User: What is the target?

Expert: It is a bacterial 1,4-alpha-glucan branching enzyme, possibly just one domain of it. The binder is an antibody Fv with a heavy chain (HC) and a light chain (LC).

User: Here are the sequences.

Target: MATKTKHTSQTTTDHEEIRKWAEERGAKPACVRGTGAKHDVGMLRLDFPGYTGEDKLEPISWEDWFEKFDERKLALVYQEQTADGEKSNFNKLISRED

Starting antibody: VH: DVQLQESGPSLVKPSQTLSLTCSVTGDAIRVGYISWIRKFPGNRLEYMGYVFKTGHTNYNPSLKSRISITRDTSKNQYYLDLNSVTTEDTATYYCANQARGYWGQGTLVTVSA VL: DIVLTQSPATLSVTPGNSVSLSCRASQSIDKMLHWYQQKSHESPRLLIKYTNRRLSGIPSRFRGRGRGTRFRLSINSVETEDFGMYFCQQLEQLPYTFGGGTKLEIK

Where is the site?

Expert: It centers on an acidic helix carrying the target's Glu63, Asp64, Glu67 and Glu71. The HC meets this helix and nearby His15, while the LC covers Pro59, Ile60 and Ser61 and reaches the helix's start. Antibody residues are numbered sequentially along each chain and labelled HC or LC; unlabelled residues are the target's. All structures and binding effects here, however plausible, are computed rather than measured. Each mutant is built on and compared with the reference, the best design so far.

User: What does LC Tyr50Ser + LC Leu91Val do?

Expert: It ranks far worse, with no reliable model of the complex. In the reference, LC Tyr50 in CDR-L2 lies against Ile60 and hydrogen-bonds to Ser61 and Asp64, whereas LC Leu91 only grazes Ser61. Serine probably cannot span the same distance, though the substitutions are not tested separately.

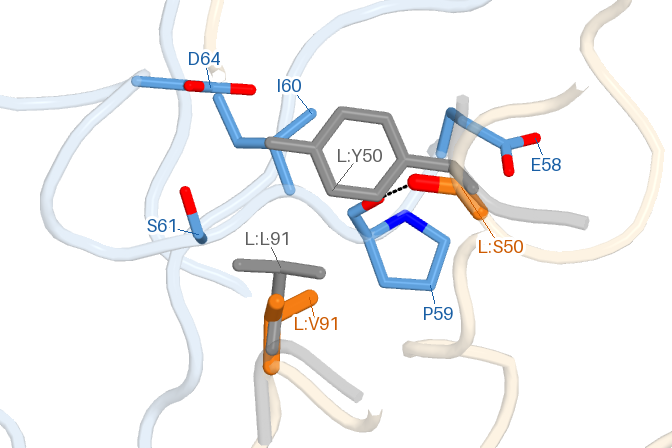
LC Tyr50Ser + LC Leu91Val near Ile60, Ser61 and Asp64, with old side chains gray, new ones orange and target residues blue. The close-ups each come from a single predicted structure, whose polar contacts are dashed; the text follows the consensus of the predictions, so the two can differ.

User: And HC His56Ser?

Expert: This is predicted to boost binding and becomes the reference. Both old and new CDR-H2 side chains touch His15, and HC Tyr50 loses its hydrogen bond to Glu63. The contacts offer no clear explanation, though serine may fit more easily beside the target's ring.

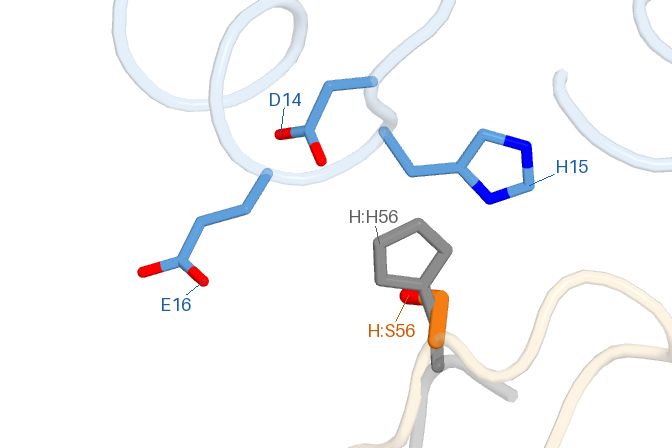
HC His56Ser beside Asp14, His15 and Glu16.

User: What about HC Arg30Tyr + HC Asn97Lys + HC Ala99Tyr?

Expert: The mutant ranks far worse and cannot be placed dependably. HC Asn97 in CDR-H3 had hydrogen-bonded to Glu67, which HC Arg30 and HC Ala99 only brushed. Lysine might seem suited to an acidic helix, but larger side chains at HC 97 and 99 may crowd it.

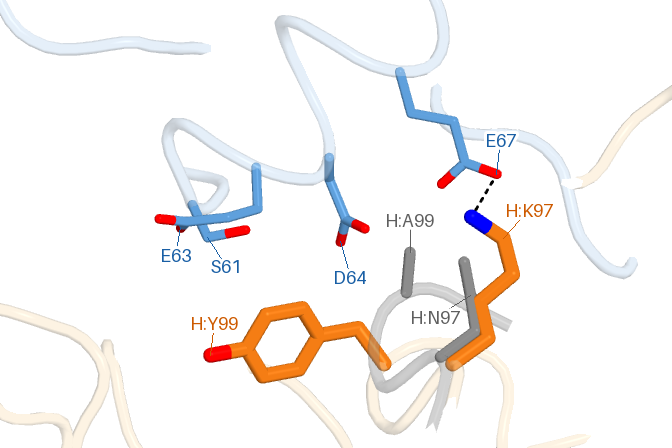
HC Ala99Tyr + HC Asn97Lys near Glu63, Asp64 and Glu67.

User: How does HC Gly32Leu + LC Met32Leu fare?

Expert: It ranks better and is carried forward. HC Gly32 in CDR-H1 offered a backbone hydrogen bond to Glu67; leucine instead rests along Glu67, Asp70 and Glu71. LC Leu32 in CDR-L1 keeps Pro59 and Ile60 but releases Ser61. Hydrogen bonds shift too: HC Tyr47 gains one to Glu63 and LC Ser56 one to His39, while HC Asn97 and LC Tyr96 lose theirs. Covering the acidic side chains' carbon stems may help, but neither leucine can be credited alone.

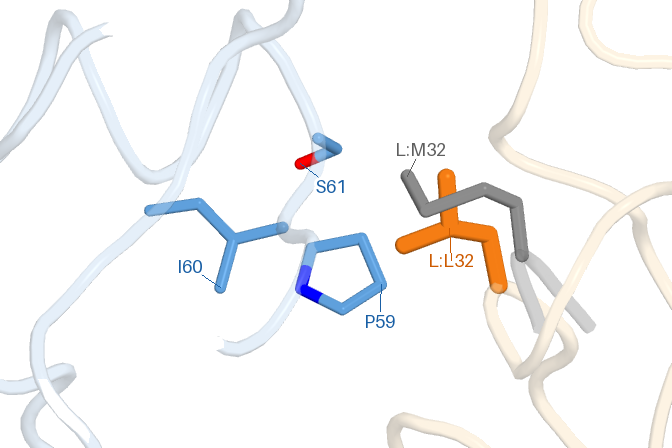
LC Met32Leu beside Pro59, Ile60 and Ser61.

User: What happens with HC Thr57Asn?

Expert: Predicted binding is essentially unchanged, so the reference stays. Neither side chain at this CDR-H2 position makes a lasting contact with the target.

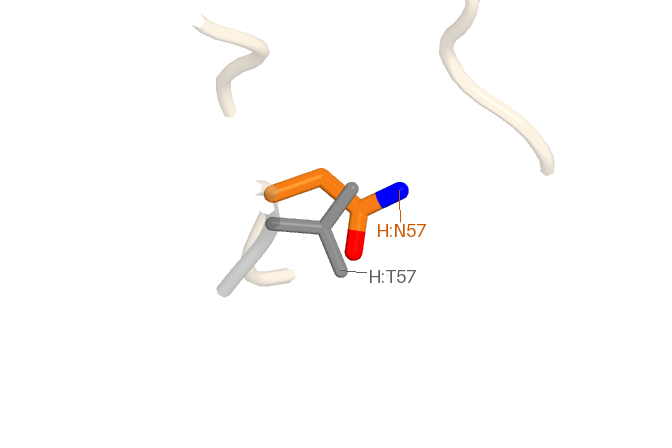
HC Thr57Asn, with no target residue close enough to draw.

User: And HC Leu32Ile + HC Phe52Tyr + HC Ala99Leu?

Expert: This is predicted to diminish binding sharply, leaving no trustworthy pose. All these positions bordered Glu67, and HC Phe52 also touched His15 and Phe66. Earlier branching, an added hydroxyl or extra bulk could each upset a close fit against the helix.

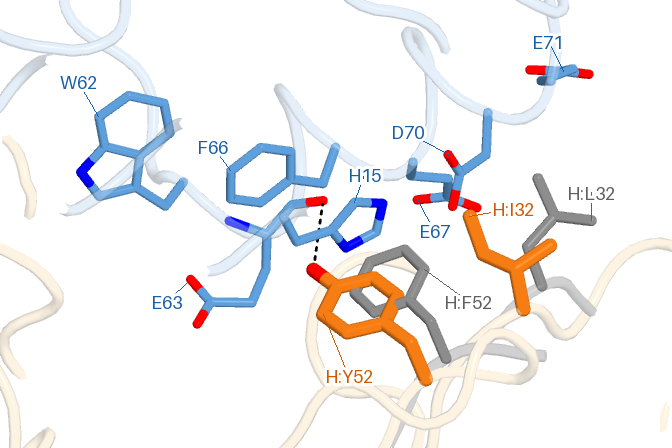
HC Phe52Tyr + HC Leu32Ile near His15, Phe66, Glu67, Asp70 and Glu71.

User: What of HC Ala99Ser + LC Arg53Gln?

Expert: It ranks far worse, and its position on the target is uncertain. LC Arg53 in CDR-L2 formed a salt bridge with Glu58, which neutral glutamine cannot replace. HC Ala99 sat at the edge of Asp64 and Glu67, where even serine may be unwelcome. Either change could be responsible.

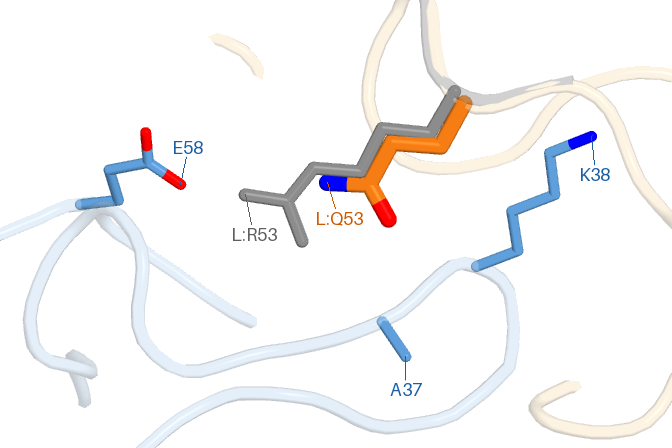
LC Arg53Gln near Lys38 and Glu58, with the mutant laid onto the reference's pose.

User: How about HC Ser35Asp + LC Tyr50Thr + LC Leu55Tyr?

Expert: A large drop in binding is predicted, with no dependable complex. Threonine probably falls short of LC Tyr50's hydrogen bonds to Ser61 and Asp64. Aspartate at HC 35 also brings negative charge near Glu63, and tyrosine adds bulk where LC Leu55 met His39.

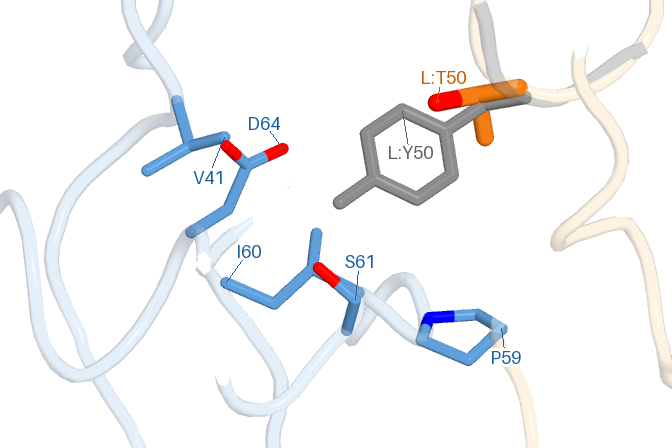
LC Tyr50Thr near Ile60, Ser61 and Asp64, with the mutant laid onto the reference's pose.

User: What does LC Leu32Tyr + LC Tyr96Arg give?

Expert: It ranks far worse. LC Tyr32 keeps Pro59 and Ile60, adds Ser61 and hydrogen-bonds to Pro29's backbone. In CDR-L3, LC Arg96 replaces ring contact with a salt bridge to Glu63. Elsewhere, hydrogen bonds to Glu67 return, while those from HC Tyr47 and LC Ser56 vanish, as does LC Asp30's contact with Pro59. These exchanges do not readily explain so large a fall; attractive new contacts need not improve the whole fit.

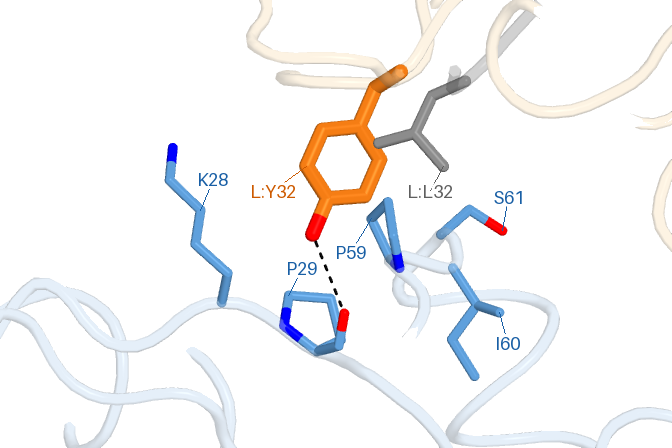
LC Leu32Tyr near Pro29, Pro59, Ile60 and Ser61.

User: And HC Phe52Ile + LC Tyr50Trp?

Expert: This ranks far worse, without a credible bound arrangement. Isoleucine removes the flat ring that met His15, Phe66 and Glu67. Tryptophan keeps LC 50 aromatic but is wider and lacks the hydroxyl, so it probably cannot reproduce tyrosine's bonding to Ser61 and Asp64.

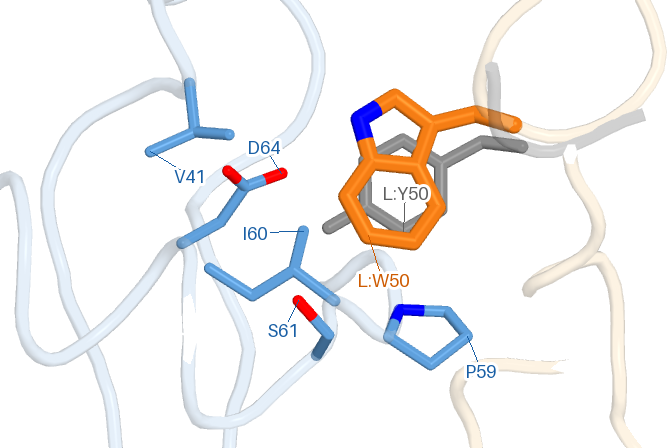
LC Tyr50Trp near Ile60, Ser61 and Asp64, with the mutant laid onto the reference's pose.

User: What about LC Arg54Phe?

Expert: It ranks about level and is not kept. Both side chains merely skim Lys38, and neighboring LC Ser56 loses its contacts with His39. This edge of CDR-L2 seems to contribute little.

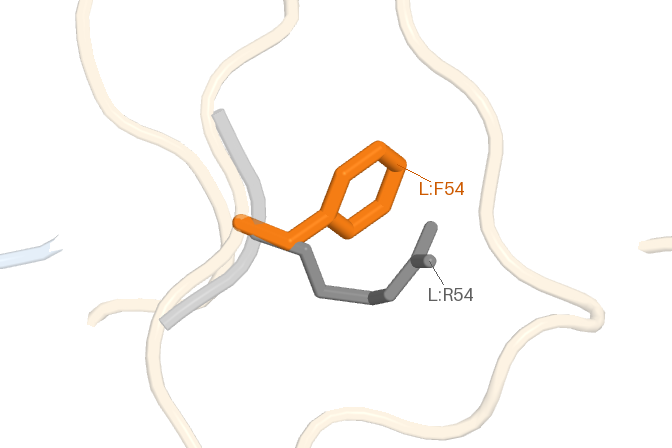
LC Arg54Phe, with no target residue close enough to draw.

User: How does HC Tyr33Phe + LC Leu32Ala do?

Expert: It is predicted to diminish binding greatly, and no convincing pose emerges. HC Tyr33 lay against Glu63 and Glu67 and hydrogen-bonded to Glu63, a bond phenylalanine's side chain cannot make. Alanine removes most of the side chain covering Pro59 and Ile60. Both losses could matter.

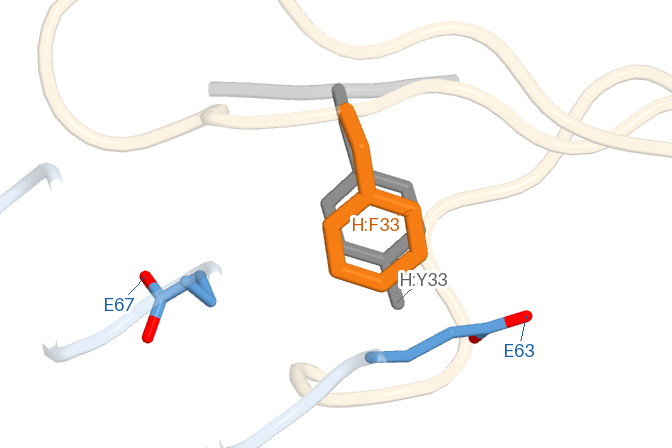
HC Tyr33Phe beside Glu63 and Glu67, with the mutant laid onto the reference's pose.

User: And LC Lys31Ile + LC Glu92Asp?

Expert: The pair ranks better and becomes the reference. LC Lys31 had no persistent partner, whereas isoleucine settles against Pro59. LC Asp92 retains the glutamate's salt bridge to Lys28. Extra nonpolar contact with the proline ring is a plausible cause, although the shorter acid may contribute.

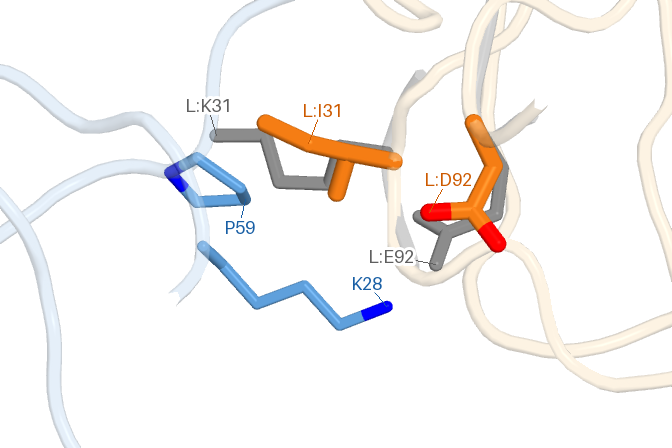
LC Glu92Asp + LC Lys31Ile beside Lys28 and Pro59.

User: What comes of HC Ser35Asp + HC Tyr50Lys + LC Ile31Val?

Expert: It ranks far worse. HC Tyr50, which in this reference touches Glu63 and hydrogen-bonds to Arg19, gives way to a lysine that salt-bridges Glu63. HC Asp35 finds no steady partner, and LC Val31 hardly reaches Pro59. HC Tyr33's packing against Glu63 also goes, along with the salt bridges from HC Arg100 to Glu71 and LC Asp92 to Lys28. The new charge pair apparently cannot offset these changes.

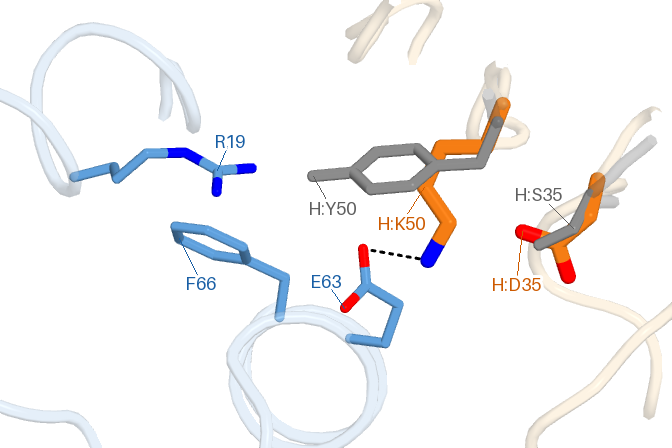
HC Tyr50Lys + HC Ser35Asp near Arg19, Glu63 and Phe66.

User: What about HC Tyr50Thr + LC Leu32Trp?

Expert: Predicted binding falls steeply, and the complex cannot be modelled reliably. Threonine is probably too short to reach Arg19 and Glu63 as HC Tyr50 did. Tryptophan may be too bulky over Pro59 and Ile60, echoing the mutant with tyrosine at LC 32.

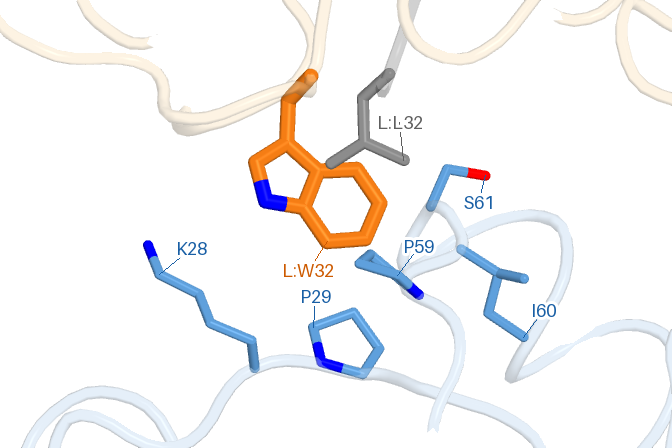
LC Leu32Trp near Pro29, Pro59, Ile60 and Ser61.

User: And HC Arg100Lys?

Expert: There is no clear change in rank, so arginine stays. Lysine at this CDR-H3 position preserves the salt bridge to Glu67 but gives up the one to Glu71, suggesting that the latter is dispensable.

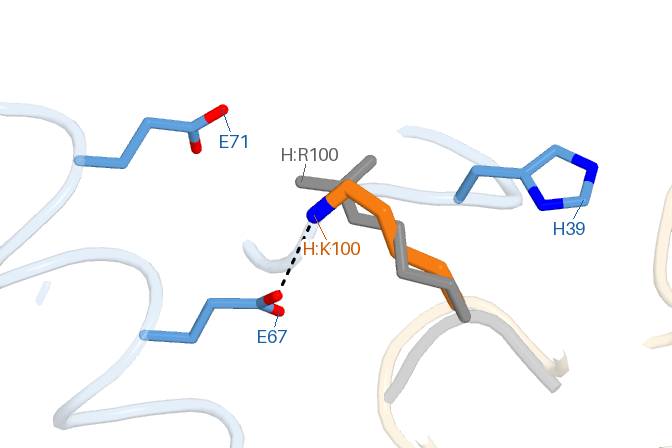
HC Arg100Lys near His39, Glu67 and Glu71.

User: What does HC Arg30Ile + HC Asn58Arg + LC Leu91Val do?

Expert: It is predicted to boost binding and is kept. HC Ile30 remains marginal to Glu67, and LC Val91 touches Ser61 as leucine did. HC Asn58 scarcely reached Arg19, while arginine lies against it despite their like charges; arginines can stack their flat ends. HC Phe52 regains Glu63, and LC Asp92 loses Lys28. The cause is unresolved, but valine's acceptance here points toward LC Tyr50Ser as the problem in the first mutant.

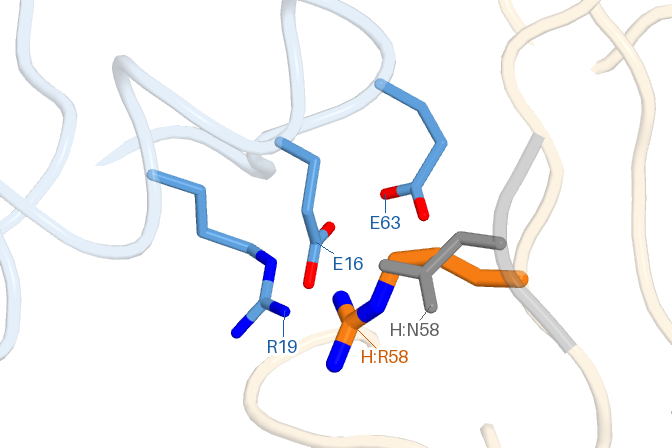
HC Asn58Arg near Glu16, Arg19 and Glu63.

User: Which design is best overall?

Expert: That last mutant, which ranks far better than the start and has a confidently predicted interface. It carries HC Arg30Ile + HC Gly32Leu + HC His56Ser + HC Asn58Arg and LC Lys31Ile + LC Met32Leu + LC Leu91Val + LC Glu92Asp.

Final antibody: VH: DVQLQESGPSLVKPSQTLSLTCSVTGDAIIVLYISWIRKFPGNRLEYMGYVFKTGSTRYNPSLKSRISITRDTSKNQYYLDLNSVTTEDTATYYCANQARGYWGQGTLVTVSA VL: DIVLTQSPATLSVTPGNSVSLSCRASQSIDILLHWYQQKSHESPRLLIKYTNRRLSGIPSRFRGRGRGTRFRLSINSVETEDFGMYFCQQVDQLPYTFGGGTKLEIK

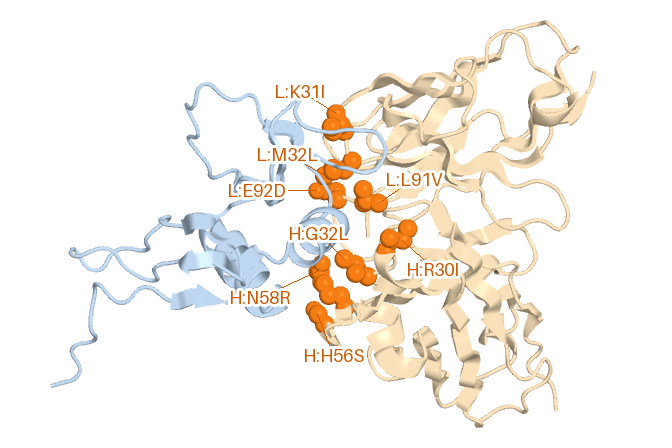
The final complex, with the target pale blue, the antibody pale orange and side chains that differ from the start as orange spheres.

User: What does this target want from a binder?

Expert: The predictions favor an aromatic core against the acidic helix: tyrosine at LC 50 for Ser61 and Asp64, tyrosines at HC 33, HC 50 and LC 96 around Glu63, and phenylalanine at HC 52 for His15 and Phe66. Positive side chains complement it, with LC Lys49 at Asp64, LC Arg53 at Glu58 and arginine or lysine at HC 100 for Glu67.

They also favor medium-sized nonpolar side chains: leucine at HC 32 along the helix, and isoleucine at LC 31 and leucine at LC 32 over Pro59. A small serine suits HC 56 beside His15.

The changes to avoid, judging from mutants with several substitutions each, are replacing the core aromatics, even to gain a salt bridge, enlarging or otherwise changing HC Ala99, putting an acid at HC 35, and making LC 32 tiny or aromatic.